# Shaping a nanobody against CopR

The target is the transcriptional activator CopR from Burkholderiales: MHILLAEDDPALAESTARALRSQGWVVDHTPRGEPVPTSVKTDPYDLLILDIGLIGIDGFETLRRVREQGSTLPVLMLTARDAIEDRVHGLEMGADDYLVKRSRWPS

The starting binder is a nanobody: EVQLVESGGGLVQPGGSLRLSCAASGGIPIIVGMGWFRQAPGKEREFVAAIRTILDETAYADSVKGRFTISADNSKNTAYLQMNSLKPEDTAVYYCAKFFGYEPGDWGQGTLVTVSS

The two are predicted to dock like this:
Amino acid sequence: MHILLAEDDPALAESTARALRSQGWVVDHTPRGEPVPTSVKTDPYDLLILDIGLIGIDGFETLRRVREQGSTLPVLMLTARDAIEDRVHGLEMGADDYLVKRSRWPS
Amino acid sequence: EVQLVESGGGLVQPGGSLRLSCAASGGIPIIVGMGWFRQAPGKEREFVAAIRTILDETAYADSVKGRFTISADNSKNTAYLQMNSLKPEDTAVYYCAKFFGYEPGDWGQGTLVTVSS
């Protein structure tokens, strides 16, 4: 599986890529959203993992551009908070799943 | 859209072991967040365990810590609950759930675990 990871936090990007690569998957990383639509168009990715809080164009705008070019690539949004508005917005923009970065498992 | 199928329930004696499986289909091609809840007759559904493979995190209810282990195999898109040292109070219908953020969203059909001598 070939994954594009768009995440601007270097520590989180490294730990996330390491976890994914340990599964035998190829992970390409970018700290910015601007190159993502082009990368998705030129490379055969299986999954885009996309941080909402990217510097520059954010994850929502990045997703909009990816979908605007006709891509149906599966997209997992990452966020620092679990706001119902952000989840609904991401899914309406064409995200397939949504993951909050910090654990708050039910007890 | 996402479908969850549990298996592995059954009848077991106290002190025994069972392994539950939850196979996911549809949605994205990796396990993002999954877990188990359980519901005994006449009781509310309660959290048992959860895993997030991308963030490499697990969580357990206090009542099962040290006895139950949650894991995932992304090549099979399947999560597992290994249940050891089972007690009669573990008797319940166990439900797999797909987490969306911190909230369980999609649910499996449930699998019955009965711990009885």
């Amino acid at each position: 599986m070939h994954i594009l990871l768009a995440e601007d936090d270097p520590a989180l990007a490294e730990s996330t890529a390491r976890a994914l690569r340990s599964q035998g998957w190829v992970v390409d990383h970018t700290p910015r959203g601007e190159p993502v639509p082009t990368s998705v168009k030129t490379d055969p990715y299986d999954l885009l993992i996309l941080d909402i809080g990217l510097i520059g164009i954010d994850g929502f705008e990045t997703l909009r551009r990816v979908r605007e070019q006709g891509s149906t690539l599966p997209v997992l949004m990452l966020t620092a908070r679990d706001a119902i508005e952000d989840r609904v917005h991401g899914l309406e923009m064409g995200a397939d799943d949504y993951l909050v970065k910090r654990s708050r498992w039910p007890s | 859209e996402v479908q969850l199928v549990e298996s592995g329930g059954g009848l077991v004696q106290p002190g025994g072991s069972l392994r539950l499986s939850c196979a996911a289909s549809g949605g994205i091609p990796i396990i993002v967040g999954m877990g188990w809840f359980r519901q005994a007759p006449g009781k509310e559904r309660e959290f048992v365990a959860a895993i997030r493979t991308i963030l490499d995190e697990t969580a357990y209810a206090d009542s099962v810590k040290g006895r139950f282990t949650i894991s995932a195999d992304n090549s099979k898109n399947t999560a597992y609950l290994q249940m050891n040292s089972l007690k009669p109070e573990d008797t319940a219908v166990y439900y797999c759930a797909k987490f969306f953020g911190y909230e369980p969203g999609d649910w499996g059909q449930g699998t019955l675990v009965t711990v009885s001598s």

Numbering is sequential along each chain, not by an antibody scheme. Structures and binding effects alike are computed, so treat them as plausible guesses rather than measurements.

The nanobody's CDR1 loop covers a hydrophobic patch around target Trp25, Leu47 and Leu76. CDR2 meets target Leu99 and Trp105, while CDR3 reaches target Asp82, Arg87 and Asp97. Each round changes binder residues in the parent, the best design so far.

## CDR3 and its neighboring loops

What happens on changing isoleucine 28 to leucine and tyrosine 102 to glycine? Predicted binding is about the same, and the parent stays. In CDR1, Leu28 trades target Leu47 for Pro74. In CDR3, Gly102 gives up the ring's packing but hydrogen-bonds through its backbone to target Asp82. Binder Arg52 also loses its bond to target Val100.

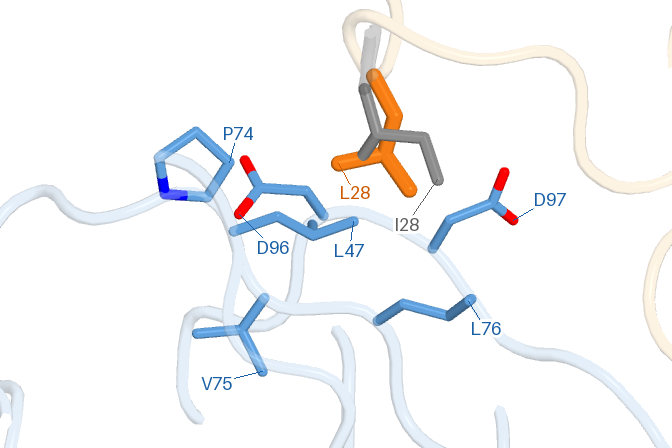
Isoleucine 28 (gray) to leucine (orange), with target Leu47, Pro74, Leu76 and Asp96 in blue. Each close-up shows one of several predicted models, with close polar atoms joined by dashes; the discussion ignores those that don't recur across predictions.

How about lysine 98 to glycine with phenylalanine 100 to tryptophan, both in CDR3? Predicted affinity falls, and the variant cannot be placed reliably. Removing the salt bridge to target Asp97 may be responsible, or a larger ring may fit poorly against target Arg87 and Tyr98.

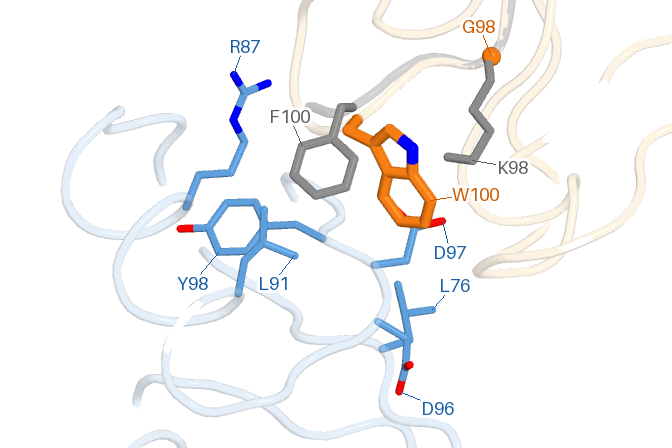
Lysine 98 to glycine and phenylalanine 100 to tryptophan, overlaid on the parent's pose near target Arg87, Asp97 and Tyr98.

What follows from arginine 52 to serine and tyrosine 102 to glycine? Computed binding holds roughly level, so neither is kept. In CDR2, Ser52 retains only target Trp105, losing Leu99, Ser103 and the bond to Val100's backbone, while binder Gly102 merely grazes the target. Both long side chains appear dispensable here.

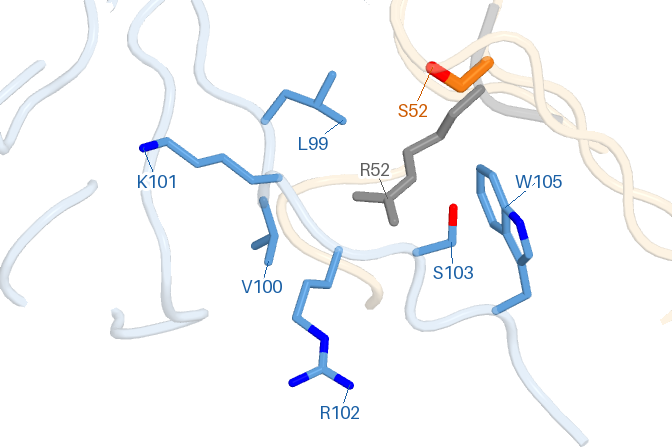
Arginine 52 to serine, beside target Leu99, Val100, Ser103 and Trp105.

What if the changes are glutamate 57 to leucine in CDR2 and glycine 101 to alanine in CDR3? The variant underperforms in silico, with no dependable pose. Binder Glu57 only brushes target Ser103 and Trp105, and binder Gly101 skims target Asp82, Tyr98 and Val100, so these contacts explain little.

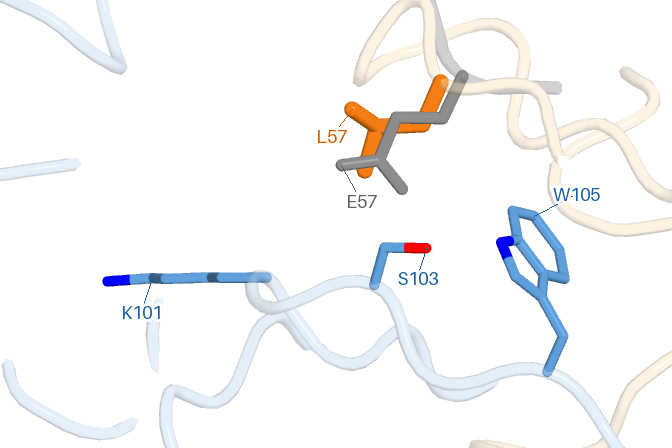
Glutamate 57 to leucine, near target Lys101, Ser103 and Trp105.

How does arginine 52 to alanine fare with tyrosine 102 to histidine? Predicted affinity hardly moves, and the parent remains. Binder Ala52 keeps only target Trp105, while His102 adds hydrogen bonds to target Asp82 and the backbone of target Arg102 and Arg104. Gains and losses may cancel.

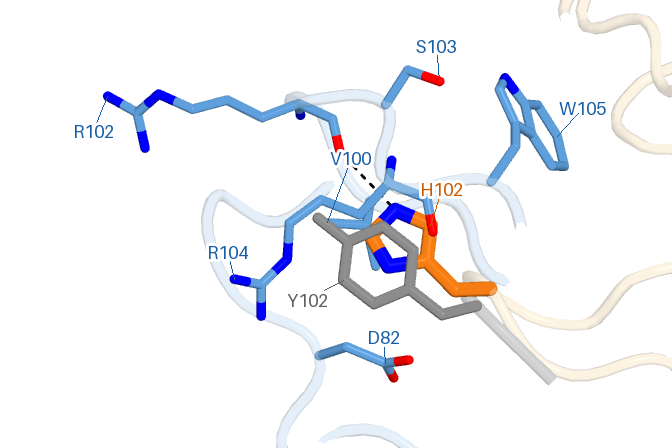
Tyrosine 102 to histidine, among target Asp82, Val100, Arg102 and Arg104.

## The hydrophobic face and its rim

What do isoleucine 30 to tyrosine and valine 32 to aspartate do in CDR1? Predicted binding is weaker, and the placement is uncertain. The parent's Ile30 nestles against target Met1, Trp25 and Leu47, and its Val32 against target Leu76 and Leu99. Extra bulk or a buried charge plausibly suits this greasy surface poorly.

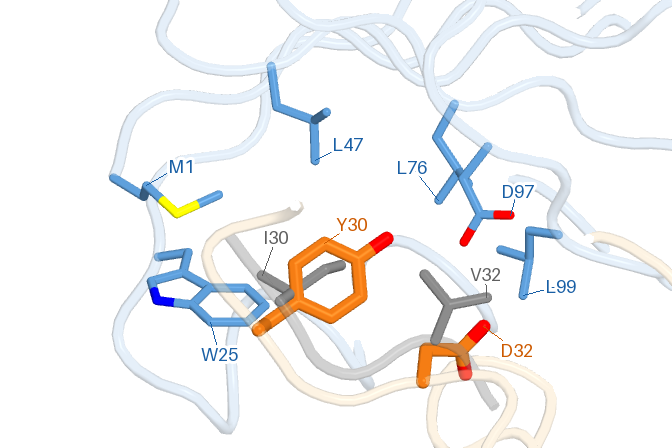
Isoleucine 30 to tyrosine and valine 32 to aspartate, facing target Met1, Trp25, Leu47, Leu76 and Leu99.

And arginine 52 to glutamine with phenylalanine 100 to leucine? Predicted affinity rises, making this the new parent. Gln52 holds target Leu99 and Trp105 without arginine's hydrogen bond, Leu100 preserves the contacts with target Arg87 and Tyr98, and binder Ile54 gains target Leu76. Smaller side chains may let the loops settle better, though neither change is tested alone.

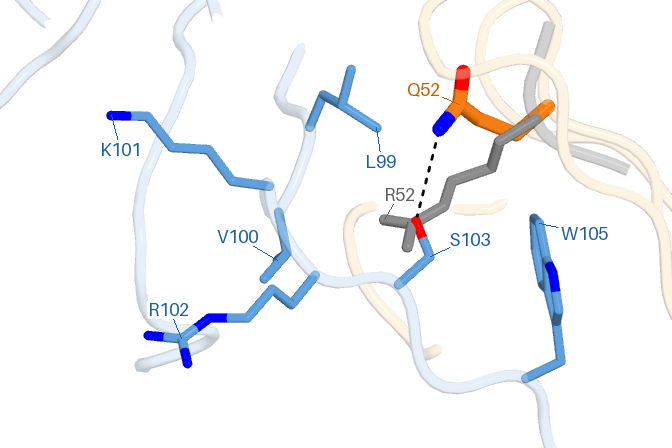
Arginine 52 to glutamine, beside target Leu99, Val100 and Trp105.

What comes of isoleucine 54 to threonine in CDR2, plus leucine 100 to phenylalanine? Computed binding goes down. Thr54 keeps target Leu99 but loses Ile49 and Leu76, as a smaller, more polar residue might. Phe100 rests on target Asp97, giving up Tyr98 and the hydrogen bond to Arg87. New CDR1 contacts with target Pro74 and Asp97 apparently do not compensate.

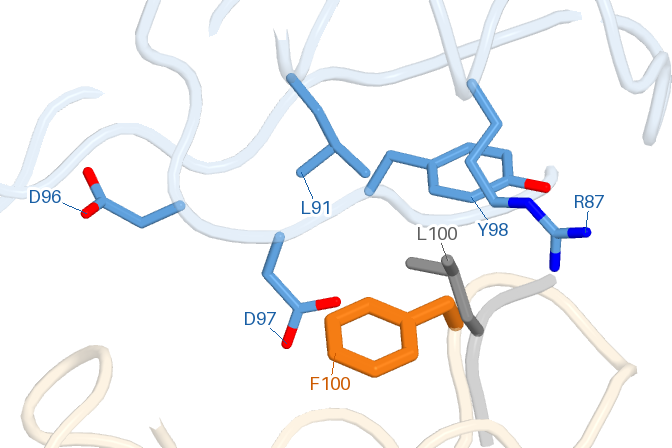
Leucine 100 to phenylalanine, near target Arg87, Asp97 and Tyr98.

How does CDR3 respond to glycine 101 to glutamate and tyrosine 102 to aspartate? Predicted affinity decreases. Glu101 gains packing against target Thr79, Arg87, Tyr98 and Val100, while Asp102 keeps target Val100 and Arg104 but loses Asp82. Adjacent negative charges, or a side chain replacing glycine, may strain the loop.

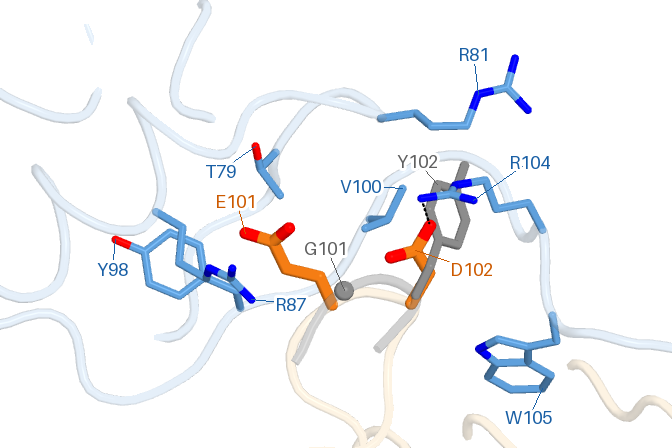
Glycine 101 to glutamate and tyrosine 102 to aspartate, with target Thr79, Arg87, Tyr98, Val100 and Arg104.

## Around target Trp105, Asp96 and Tyr98

What about alanine 50 to valine and glutamine 52 to tyrosine in CDR2? Predicted binding is far weaker, and no convincing complex emerges. Both parent residues lie against target Trp105, so enlarging them together probably crowds its ring.

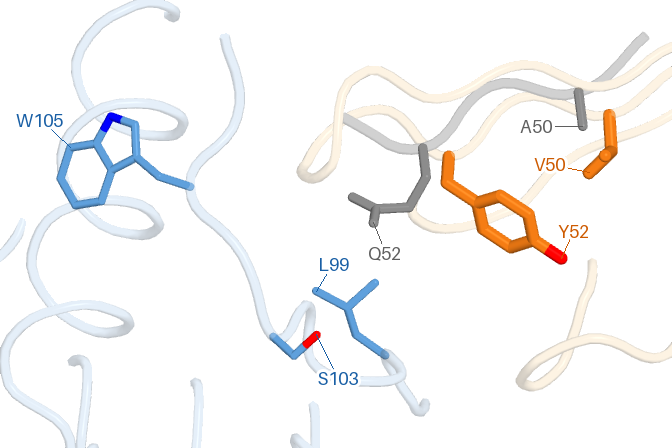
Alanine 50 to valine and glutamine 52 to tyrosine, around target Leu99, Ser103 and Trp105.

Where do isoleucine 28 to arginine and threonine 58 to tyrosine lead? This pair underperforms in silico and leaves the pose unresolved. Binder Ile28 touches target Leu47, Leu76, Asp96 and Asp97, and arginine may suit the leucines poorly despite the nearby acids. Thr58 in CDR2 only grazes target Trp105, leaving its role unclear.

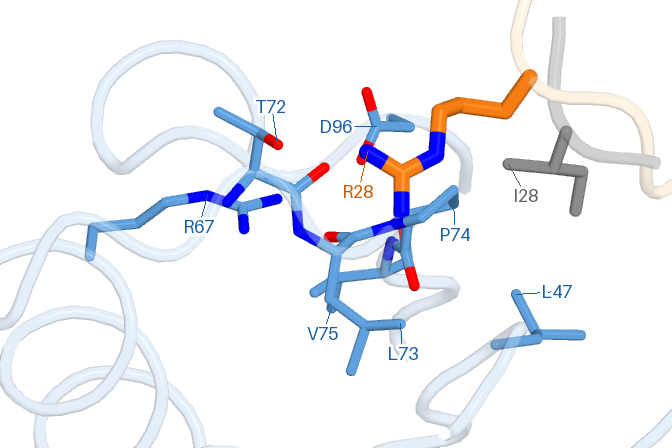
Isoleucine 28 to arginine, overlaid on the parent's pose near target Leu47, Pro74 and Asp96.

What is the effect of glutamate 57 to aspartate with glycine 101 to leucine? Predicted affinity falls, without a trustworthy pose. Neither parent residue makes much contact, but glycine may supply a backbone shape, or a close approach to target Tyr98, that leucine cannot.

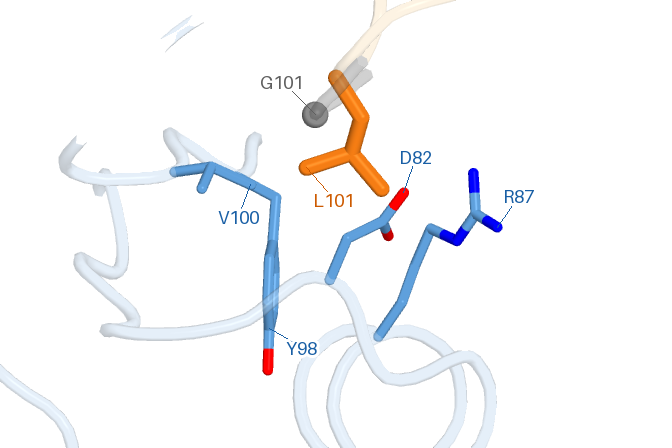
Glycine 101 to leucine, near target Asp82, Arg87, Tyr98 and Val100.

How do isoleucine 30 to proline, glycine 33 to glutamate and glycine 101 to leucine combine? Computed binding goes down sharply, and the docking is uncertain. Proline could disturb CDR1's packing on target Met1, Trp25 and Leu47. Both binder glycines, which skim target Trp105 and Tyr98 respectively, also gain bulk, so the blame cannot be divided.

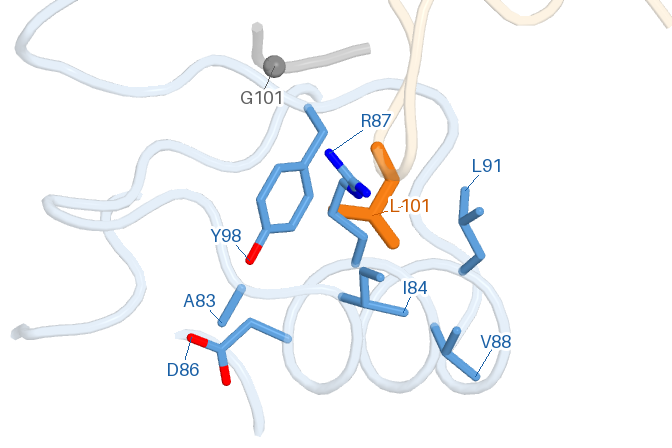
Glycine 101 to leucine, overlaid on the parent's pose near target Arg87, Leu91 and Tyr98.

And isoleucine 51 to tryptophan, glutamine 52 to leucine and phenylalanine 99 to leucine? Predicted affinity decreases greatly, with no reliable arrangement. In the parent, Gln52 in CDR2 and Phe99 in CDR3 press against target Trp105, which binder Ile51 touches lightly. Reshaping all three may dismantle that ring's seat.

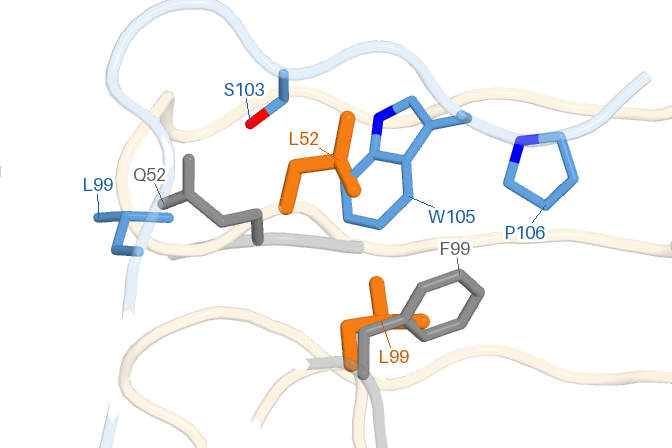
Glutamine 52 to leucine and phenylalanine 99 to leucine, overlaid on the parent's pose by target Leu99, Trp105 and Pro106.

## The target's first helix and surrounding loops

What results from threonine 53 to tryptophan, glutamate 57 to glutamine and tyrosine 102 to aspartate? Predicted binding is stronger, and all three carry forward. In CDR2, Thr53 scarcely reaches target Ala19 and Gln23, whereas Trp53 lies against target Leu20, Gln23 and Trp25. Gln57 turns a glancing contact into hydrogen bonds with target Lys101 and Ser103.

Binder Asp102 bonds to target Ser103 and Arg104's backbone, though it sits near the like charge of target Asp82. Binder Val32 loses target Leu76 and Leu99, and binder Ile54 trades target Leu76 for Leu20. The gains seem to outweigh these costs, but no single change can claim the credit.

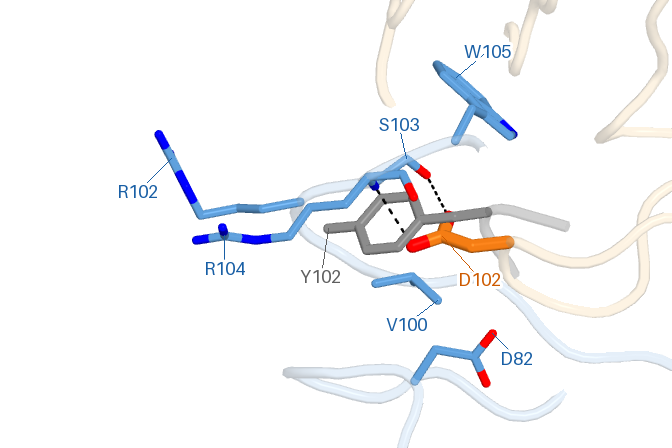
Tyrosine 102 to aspartate, among target Asp82, Ser103, Arg104 and Trp105.

What happens with proline 29 to serine and isoleucine 51 to proline? Predicted affinity falls steeply, and the pose is unsettled. Pro29 in CDR1 contacts target Met1 and Pro74. Removing one rigid ring and introducing another in CDR2 could distort either loop.

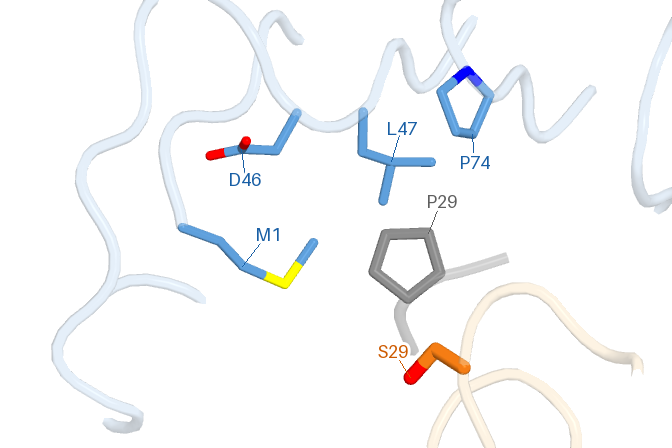
Proline 29 to serine, beside target Met1, Leu47 and Pro74.

How about leucine 100 to arginine with aspartate 102 to glycine? The variant underperforms badly in silico and finds no clear placement. Binder Leu100 sits against target Arg87, Asp97 and Tyr98, where another arginine might repel Arg87. Glycine removes the side chain that bonds to target Ser103 and Arg104, although earlier rounds tolerate it in place of tyrosine.

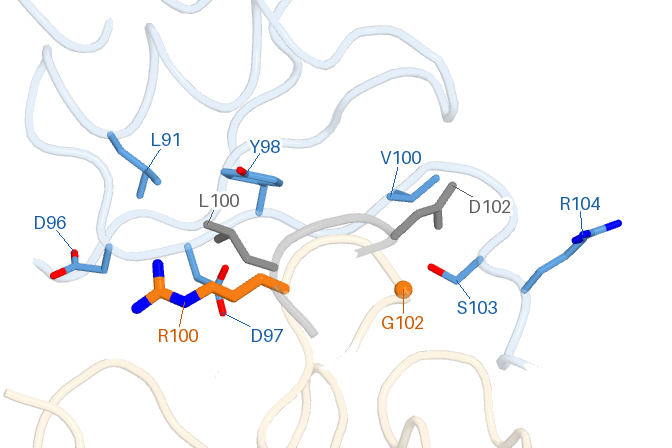
Leucine 100 to arginine and aspartate 102 to glycine, with target Asp97, Tyr98, Ser103 and Arg104.

What do glycine 33 to alanine and leucine 55 to phenylalanine bring? Computed binding goes up, and both are kept. In CDR2, Phe55 retains target Leu99 and Lys101 and adds Leu12 and Leu78, plausibly filling a hydrophobic recess. Ala33 only brushes target Leu99, but binder Val32 regains that residue, so CDR1 may contribute too.

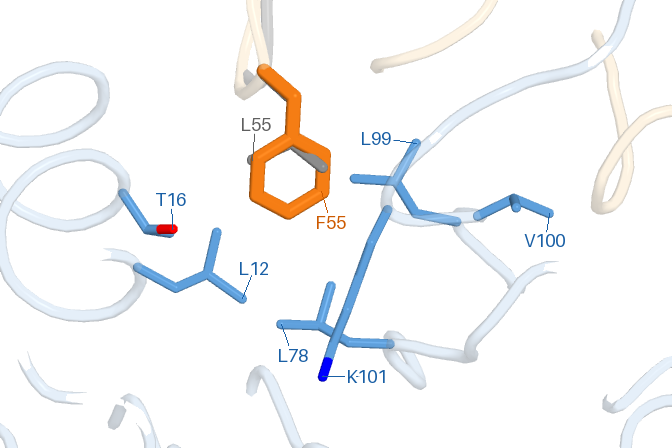
Leucine 55 to phenylalanine, among target Leu12, Leu78, Leu99 and Lys101.

## The whole interface

The best design carries Ala33, Gln52, Trp53, Phe55, Gln57, Leu100 and Asp102, and its predicted binding is far stronger than the starting nanobody's. Its sequence is: EVQLVESGGGLVQPGGSLRLSCAASGGIPIIVAMGWFRQAPGKEREFVAAIQWIFDQTAYADSVKGRFTISADNSKNTAYLQMNSLKPEDTAVYYCAKFLGDEPGDWGQGTLVTVSS

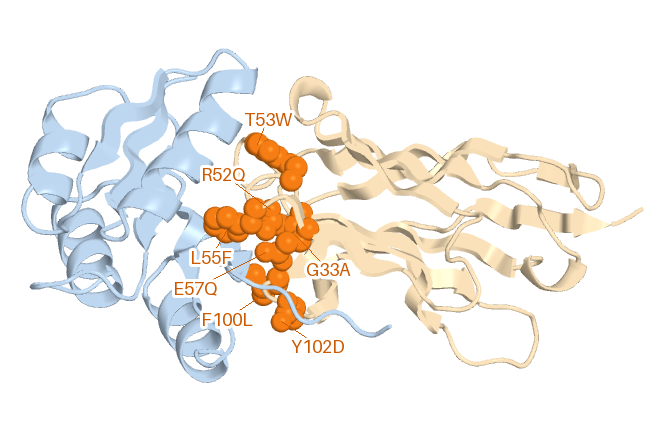
The final complex, with the target pale blue, the binder pale orange and changed side chains as orange spheres.

What does CopR want from a binder? The predictions favor broad hydrophobic coverage: binder Ile28, Pro29 and Ile30 around target Met1 and Pro74, and binder Trp53, Ile54 and Phe55 spanning the target's first helix and Leu99. They favor seating target Trp105 among the binder's small Ala50, moderate Gln52 and aromatic Phe99. At the rim, they favor binder Gln57 and Asp102 bonding to target Ser103, Lys98 pairing with target Asp97, and aliphatic Leu100 against target Arg87.

They disfavor charges in CDR1's hydrophobic patch, combined bulk at binder positions 50 and 52, prolines at 30 or 51, and replacing binder Gly101, whose backbone ends up bonded to target Tyr98. Because the changes come in groups, each single-position preference remains an inference.